# Substitutions in a minibinder directed at a minor capsid protein

The target was a minor capsid protein, or possibly one domain of it. The site combined its N-terminal segment with a neighbouring surface of strands, loops and short helices.

Target sequence: MNANSPIPVFVLVHNVIVQETHNKSSPANSIYDDNQPTNHEINRVRVQPVNKKELSSQIPTIQGYNYILFIDRINSINQDNYLPQIDDTVIFDGQKHTITQISAVYSLEKEPHHWEVLLT

Starting minibinder, 91 residues: DEIIIFNDDSKVNAYNIRTMISIVRDFFKEELKKGDGEVDVEKLREKLKEFISYFMSIIEEAKKAGLKNVDEVKDEFEDVIDEIMKLLESQ

A model of the two together, with the target as the first chain:
Amino acid sequence: MNANSPIPVFVLVHNVIVQETHNKSSPANSIYDDNQPTNHEINRVRVQPVNKKELSSQIPTIQGYNYILFIDRINSINQDNYLPQIDDTVIFDGQKHTITQISAVYSLEKEPHHWEVLLT
Amino acid sequence: DEIIIFNDDSKVNAYNIRTMISIVRDFFKEELKKGDGEVDVEKLREKLKEFISYFMSIIEEAKKAGLKNVDEVKDEFEDVIDEIMKLLESQ
């Protein structure tokens, strides 16, 4: 058994598209690919509303987000191996959300167990 | 932004358990809401048993690794399980 015990697949029922923003402030980049953000599909993830009361004891200033996205290292499918970054856009259920925080969560191994991505 | 935390026994296990507690609570809340009398309580009880087995595997692994605060983490999990059991019984 994996010592980390990955997030079970039966709760990873969602799919998202992460639009890479790349800090498009570079003038050269705006000329060639300004209209076409790079999209990364990540499958077998979990998106759920944030229980602000439950989380506020750990993160006193959680006013800037409403959802949390869980990506499991083992059971989620991230074909591009793209790690979402702050300010990227996450498209879920036709709605756009901005990433405000990303945390790598570790267990017994050096590689992350999963990632927690806070969304507006 | 990325923080690598090694060998902080209580913090590592707390993240894993807290994550799974949050997911379990939301999963059962969503399933019980959209059931509308179509809730298959027996199927949800089987999923709960699967979660319990999963958590106990994590607990045993943590004990074998010598991690501390395992009993505290187990108590948190049992409180959530009791909450879910009450919700299932109210169906």
């Amino acid at each position: 058994m994996n010592a980390n015990s990955p997030i079970p697949v039966f709760v990873l029922v969602h799919n998202v598209i992460v639009q890479e923003t790349h800090n498009k402030s570079s003038p050269a980049n705006s000329i060639y690919d300004d209209n076409q953000p790079t999209n990364h599909e990540i499958n077998r993830v979990r998106v759920q509303p944030v229980n602000k009361k439950e989380l506020s004891s750990q993160i006193p200033t959680i006013q800037g987000y409403n959802y949390i996205l869980f990506i499991d290292r083992i059971n989620s499918i991230n074909q591009d191996n793209y790690l979402p970054q702050i300010d990227d856009t996450v498209i879920f259920d036709g709605q756009k959300h901005t990433i405000t925080q990303i945390s790598a969560v570790y267990s017994l191994e050096k590689e992350p167990h999963h990632w927690e991505v806070l969304l507006t | 932004d990325e923080i690598i935390i090694f060998n902080d026994d209580s913090k590592v296990n707390a993240y894993n358990i807290r994550t799974m507690i949050s997911i379990v609570r939301d999963f059962f809340k969503e399933e019980l809401k959209k059931g509308d009398g179509e809730v298959d309580v027996e199927k949800l009880r089987e999923k709960l048993k699967e979660f319990i087995s999963y958590f106990m595997s994590i607990i045993e692994e943590a004990k074998k690794a010598g991690l501390k605060n395992v009993d505290e983490v187990k108590d948190e999990f049992e409180d959530v399980i009791d909450e879910i059991m009450k919700l299932l019984e109210s169906q």

The binder met the site mainly through helices 1 and 2. In each round, a script made substitutions in the best design so far, the incumbent. All structures and effects were computed, not measured.

## Round 1: D1E, Y54F, S57G

Our model estimated that D1E, Y54F and S57G diminished binding. Binder Y54, in helix 2, had hydrogen-bonded to the backbone of target S5 and P6. Phenylalanine lacks the hydroxyl and lost both bonds, a possible cost, although positions 1 and 57, which had little or no contact, changed too. The starting design remained the incumbent.

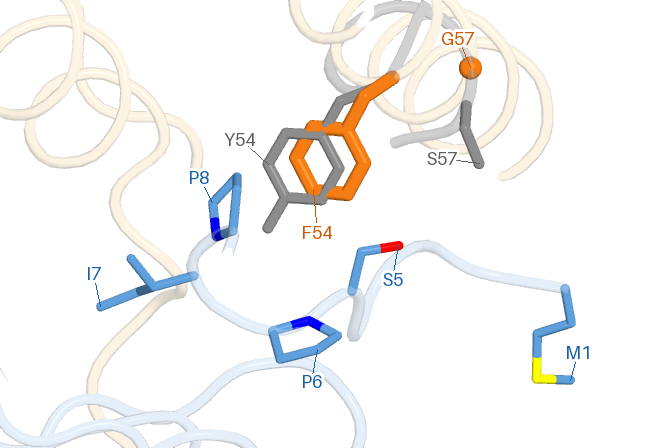
Y54F and S57G near target S5, P6 and P8, with old side chains gray, new ones orange and target residues blue. The close-ups each come from a single predicted structure, whose polar contacts are dashed; a bond that most other predictions lack is treated as absent in the text.

## Round 2: E2D, M20I, I23E

The interface with E2D, M20I and I23E was predicted to be far worse than the incumbent's. No reliable placement emerged. In helix 1, M20 had touched target I7 and P8, while I23 lay against target I7, V11 and F70. A charge among those nonpolar groups was a plausible cause.

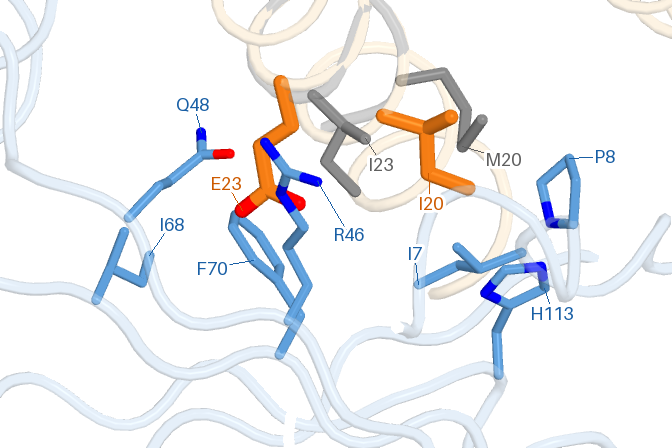
I23E and M20I laid onto the earlier pose, near target I7, P8 and F70.

## Round 3: I23L

With I23L alone, the binder was expected to hold the target about as tightly as the incumbent. Leucine still met target I7 and F70 but no longer V11. As the pose shifted, binder E2 gained hydrogen bonds while T19 and S22 lost some. The incumbent stayed.

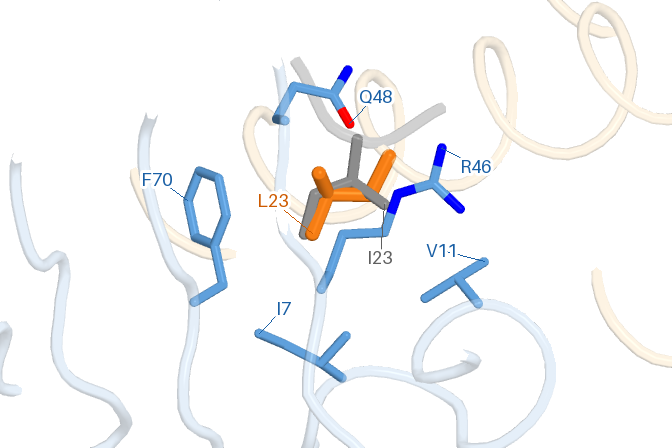
I23L beside target I7, V11 and F70.

## Round 4: N16S, K47E, E61K

The N16S/K47E/E61K variant was predicted to bind about as well. Binder position 16 still only grazed the target, position 47 stayed against target F10, and position 61 left target A3. Binder D26 lost its salt bridge to target R46 but gained a hydrogen bond to target Q48. Nothing was carried forward.

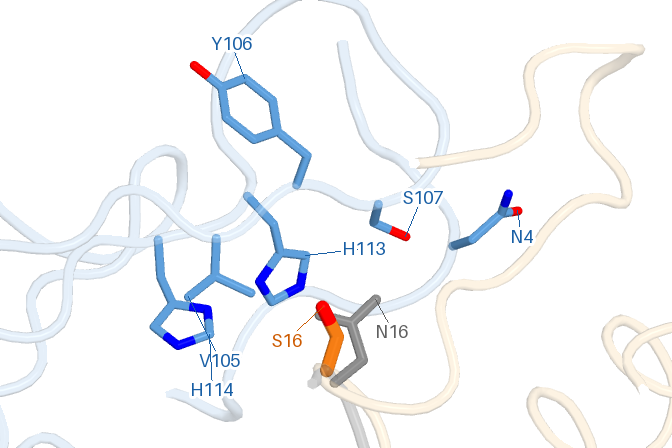
N16S near target V105, Y106, H113 and H114.

## Round 5: Y15H, Y54Q

Our model estimated that Y15H and Y54Q left binding about unchanged. In helix 1, H15 kept the contact with target V105 and added a hydrogen bond to target E116. Binder Q54 lost the tyrosine's backbone bonds and only brushed target P8. Gain and loss may have cancelled, and the incumbent stood.

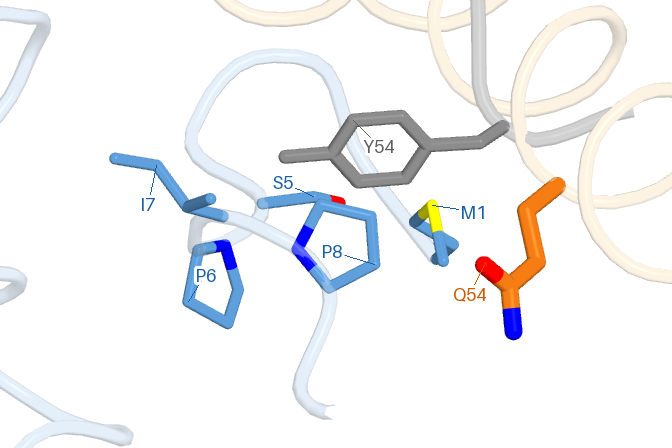
Y54Q near target S5, P6 and P8.

## Round 6: N16L, R18L, I23S

Binding with N16L, R18L and I23S was computed to be far worse. The complex could not be modelled with confidence. Binder N16 and R18 had been marginal contacts, so suspicion fell on the small, polar serine replacing I23 against the target's hydrophobic residues.

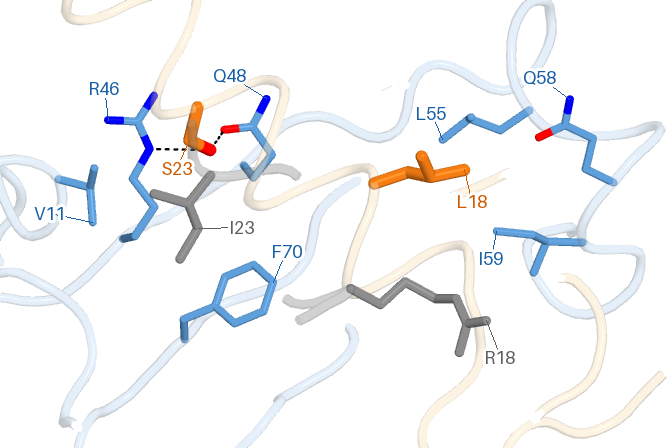
I23S and R18L near target V11, Q58 and F70.

## Round 7: F6I, R25M, F27Y

With F6I, R25M and F27Y, the binder was expected to be as tight as the incumbent. Binder Y27 preserved the aromatic contact with target F10 and V11, and loop position 6 stayed clear of the target. Binder M25 gave up the salt bridge to target E54, which therefore seemed dispensable. The incumbent was retained.

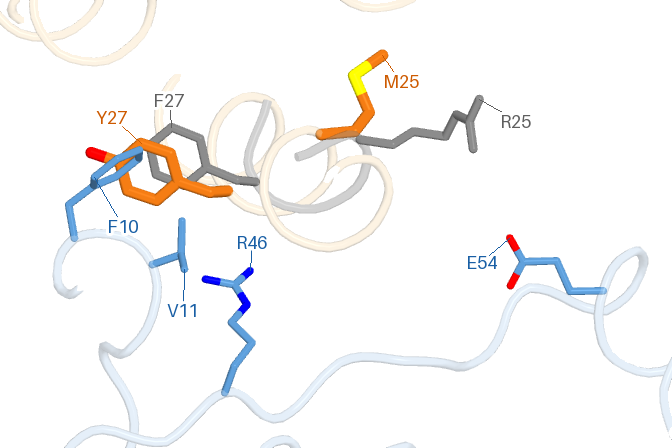
F27Y and R25M near target F10, V11 and E54.

## Round 8: F6Y, I23R

The F6Y/I23R variant was predicted to bind far worse. Its position on the target was uncertain. Since binder F6 had made no lasting contact, the likelier cause was the long, charged arginine in the hydrophobic setting of position 23.

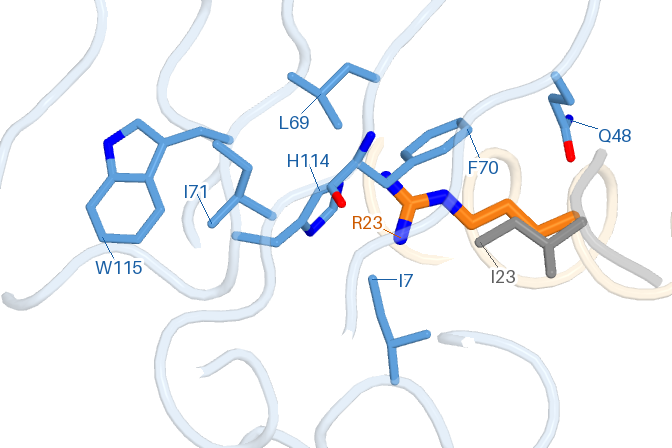
I23R laid onto the earlier pose, near target I7, Q48 and F70.

## Round 9: D1E, M20F, R25Y

Our model estimated that D1E, M20F and R25Y reduced binding. No dependable pose was found. Rigid rings replaced the flexible binder side chains facing target I7 and P8 (M20) and target E54 (R25). They may have fitted poorly, but the cause was unresolved.

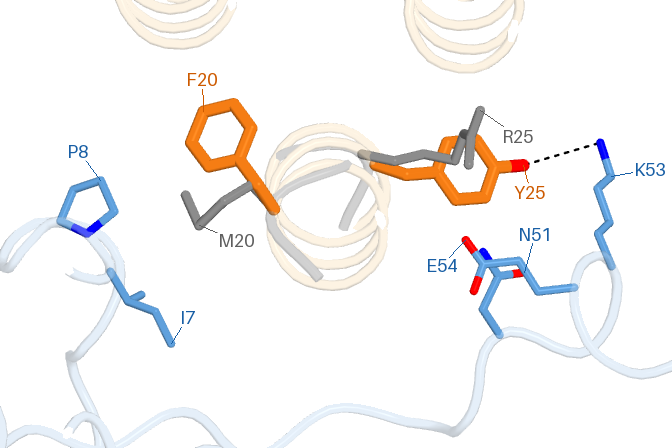
M20F and R25Y near target I7, P8 and E54.

## Round 10: K47E

The interface with K47E was predicted to be better than the incumbent's. Both side chains at this helix 2 position lay against target F10, so the local contact did not explain the gain. In a shifted pose, binder Y15 took over the hydrogen bond to target E116 from T19, I23 reached target R46, and R25 lost its salt bridge. The substitution had shown no net benefit with its round 4 partners, but alone it became the incumbent.

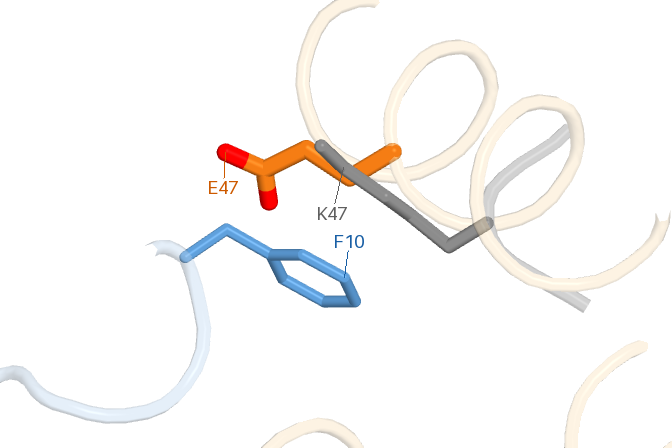
K47E beside target F10.

## Round 11: I23L, F27V, F51L

With I23L, F27V and F51L, the binder was expected to be far looser than the incumbent. No convincing complex resulted. Binder F27 had covered target F10, V11 and V13, and binder F51 had met target P8 and F10. Because I23L alone had been tolerated, shrinking the two aromatics was the likelier problem.

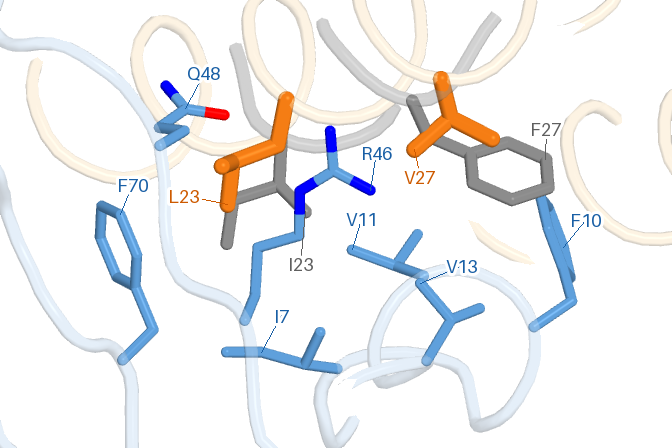
I23L and F27V near target I7, F10, V11 and F70.

## Round 12: D26G, E61R

The D26G/E61R variant was predicted to bind far worse. In helix 1, glycine lost the aspartate's contact with target Q48 and the backbone hydrogen bond to target R46. Binder R61 formed hydrogen bonds to target A3 and S5, but the pose moved, parting binder Y15 from target V105 and N16 from target H113. Neither substitution could be singled out.

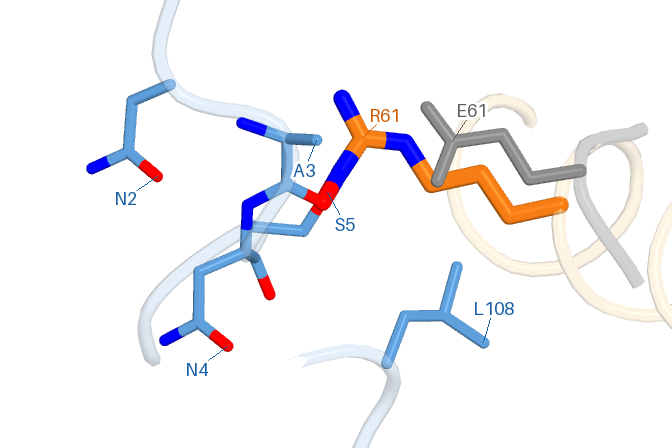
E61R near target N2, A3 and S5, with the old binder laid onto the new pose.

## Round 13: E2D, D26N, E47F

Our model estimated that E2D, D26N and E47F had little effect on binding. Binder D2 was clear of the target, N26 kept target Q48 but lost the bond to R46, and F47 remained against target F10. Binder Y15 lost target E116, perhaps offset by new backbone hydrogen bonds to target Y106. The incumbent was unchanged.

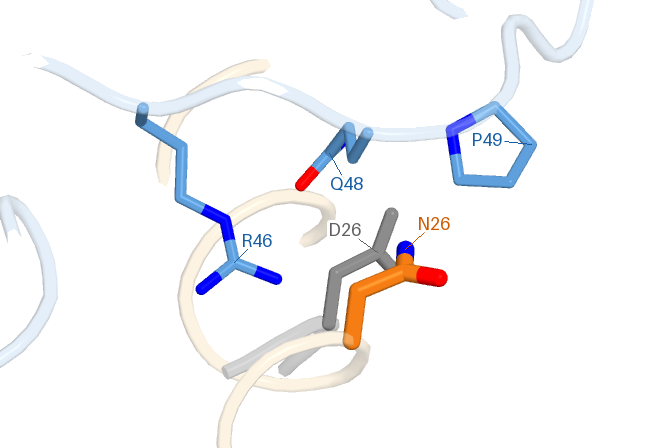
D26N near target R46, Q48 and P49.

## Round 14: M20I, E47F, F51I

Binding with M20I, E47F and F51I was computed to be worse than the incumbent's. Binder positions 20 and 51 both lost target P8, although I20 reached target I7 and both F47 and I51 touched target F10. Binder Y15 also separated from target V105 and E116. The branched isoleucines may have seated the helices less well.

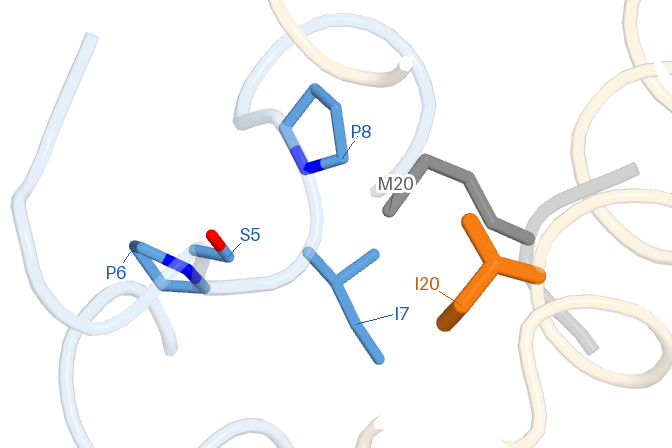
M20I near target I7 and P8.

## Round 15: S22Y, D26G

With S22Y and D26G, the binder was expected to be far tighter than the incumbent. In helix 1, S22 had only hydrogen-bonded to target Q48. Tyrosine retained a bond there through its backbone, nestled among target Q48, N51, E54, L55 and F70, and hydrogen-bonded to the backbone of target P49 and N51. A large ring with a polar tip appeared to suit this partly polar pocket. Binder Y15 and T19 also reached target Q58.

Binder G26 made only faint contacts and may have left room for the ring, but neither substitution was tested alone. Both entered the new incumbent.

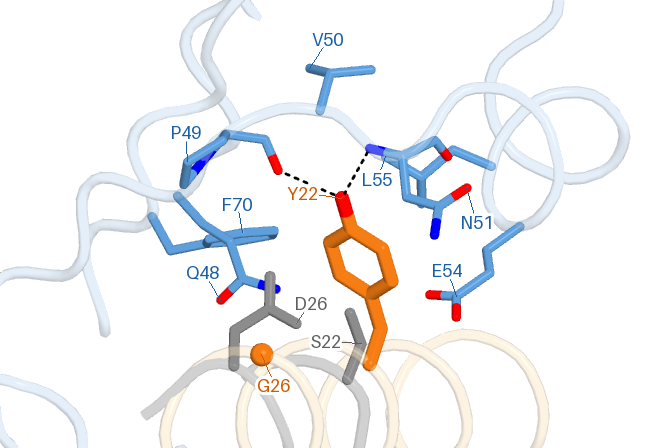
S22Y and D26G near target Q48, P49, N51, E54, L55 and F70.

## Round 16: Y54Q

The Y54Q variant was predicted to bind worse. Glutamine kept the hydrogen bond to the backbone of target P6 but lost the ring's packing against target N2, S5 and P8. That lost surface probably mattered in this setting, and the incumbent kept its tyrosine.

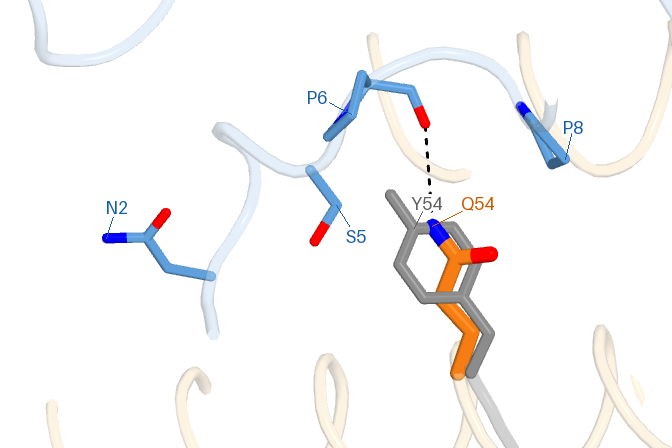
Y54Q near target N2, S5, P6 and P8.

## Round 17: N13E

Our model estimated that N13E did not appreciably change binding. In helix 1, asparagine had skimmed target S107, and glutamate added only light contact with target N2 and A3. The position appeared peripheral, and the substitution was not kept.

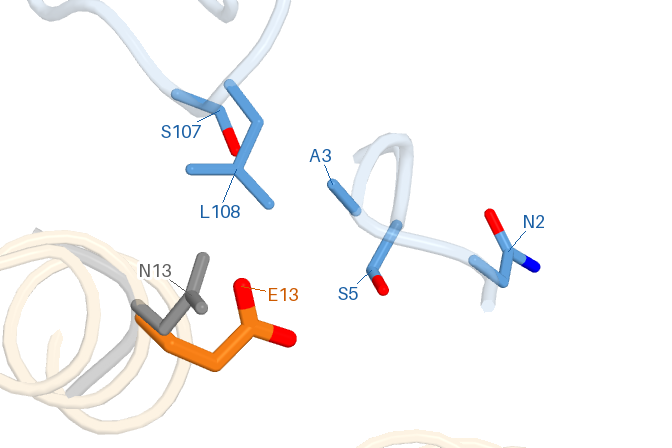
N13E near target N2, A3 and S107.

## Round 18: V12Q, N16M, Y54Q

The interface with V12Q, N16M and Y54Q was predicted to be better than the incumbent's. In helix 1, Q12 exchanged valine's packing against target S107 for a hydrogen bond to its backbone and contact with target Y106. The longer, nonpolar M16 spread across target V105, S107 and H113, where asparagine had leaned only on H113. Binder Q54 hydrogen-bonded to target S5 and P6.

Since Y54Q alone had been unfavorable, the gain probably came from one or both helix 1 substitutions. All three were carried forward.

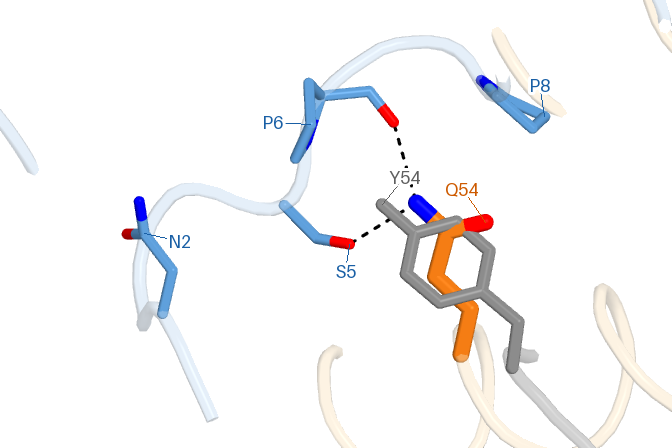
Y54Q beside target N2, S5, P6 and P8.

## The resulting design

The round 18 design was the best overall, with a confidently modelled interface and far better predicted binding than the start. It carried V12Q, N16M, S22Y, D26G, K47E and Y54Q.

Final sequence: DEIIIFNDDSKQNAYMIRTMIYIVRGFFKEELKKGDGEVDVEKLREELKEFISQFMSIIEEAKKAGLKNVDEVKDEFEDVIDEIMKLLESQ

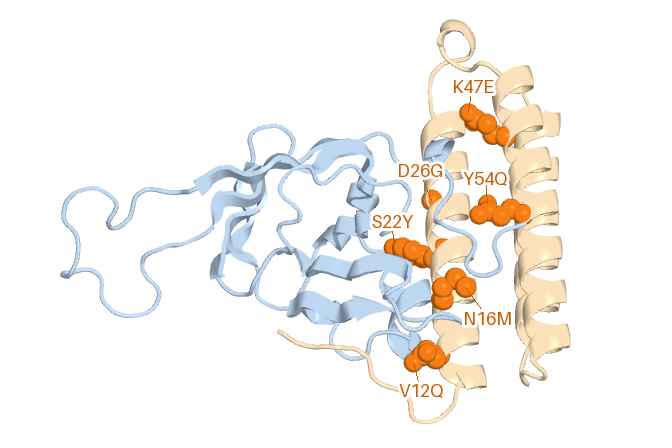
The whole final complex, with the target pale blue, the binder pale orange and side chains that differ from the start as orange spheres.

## What the predictions favor for this target

The predictions favored a hydrophobic center: isoleucine or leucine at binder position 23 against target I7 and F70, and aromatics at 27 and 51 against target F10. The largest gain came with tyrosine at 22, in the pocket lined by target Q48, N51, L55 and F70, paired with glycine at 26.

Along target V105 to S107 and H113, they favored binder Q12 and M16 together, with Y15 and T19 supplying hydrogen bonds to target E116. Glutamate was preferred to lysine at binder position 47, for unclear reasons. Position 54 appeared to suit a hydrogen-bond donor facing target S5 and P6, with tyrosine beating glutamine in the only direct comparison.

The changes to avoid, all inferred from combined substitutions, were charged or small polar residues at binder position 23, smaller side chains at 27 and 51, and isoleucine or phenylalanine in place of M20. D26G and Y54Q each appeared in both stronger and weaker predicted binders, so neither was favored independently of its partners.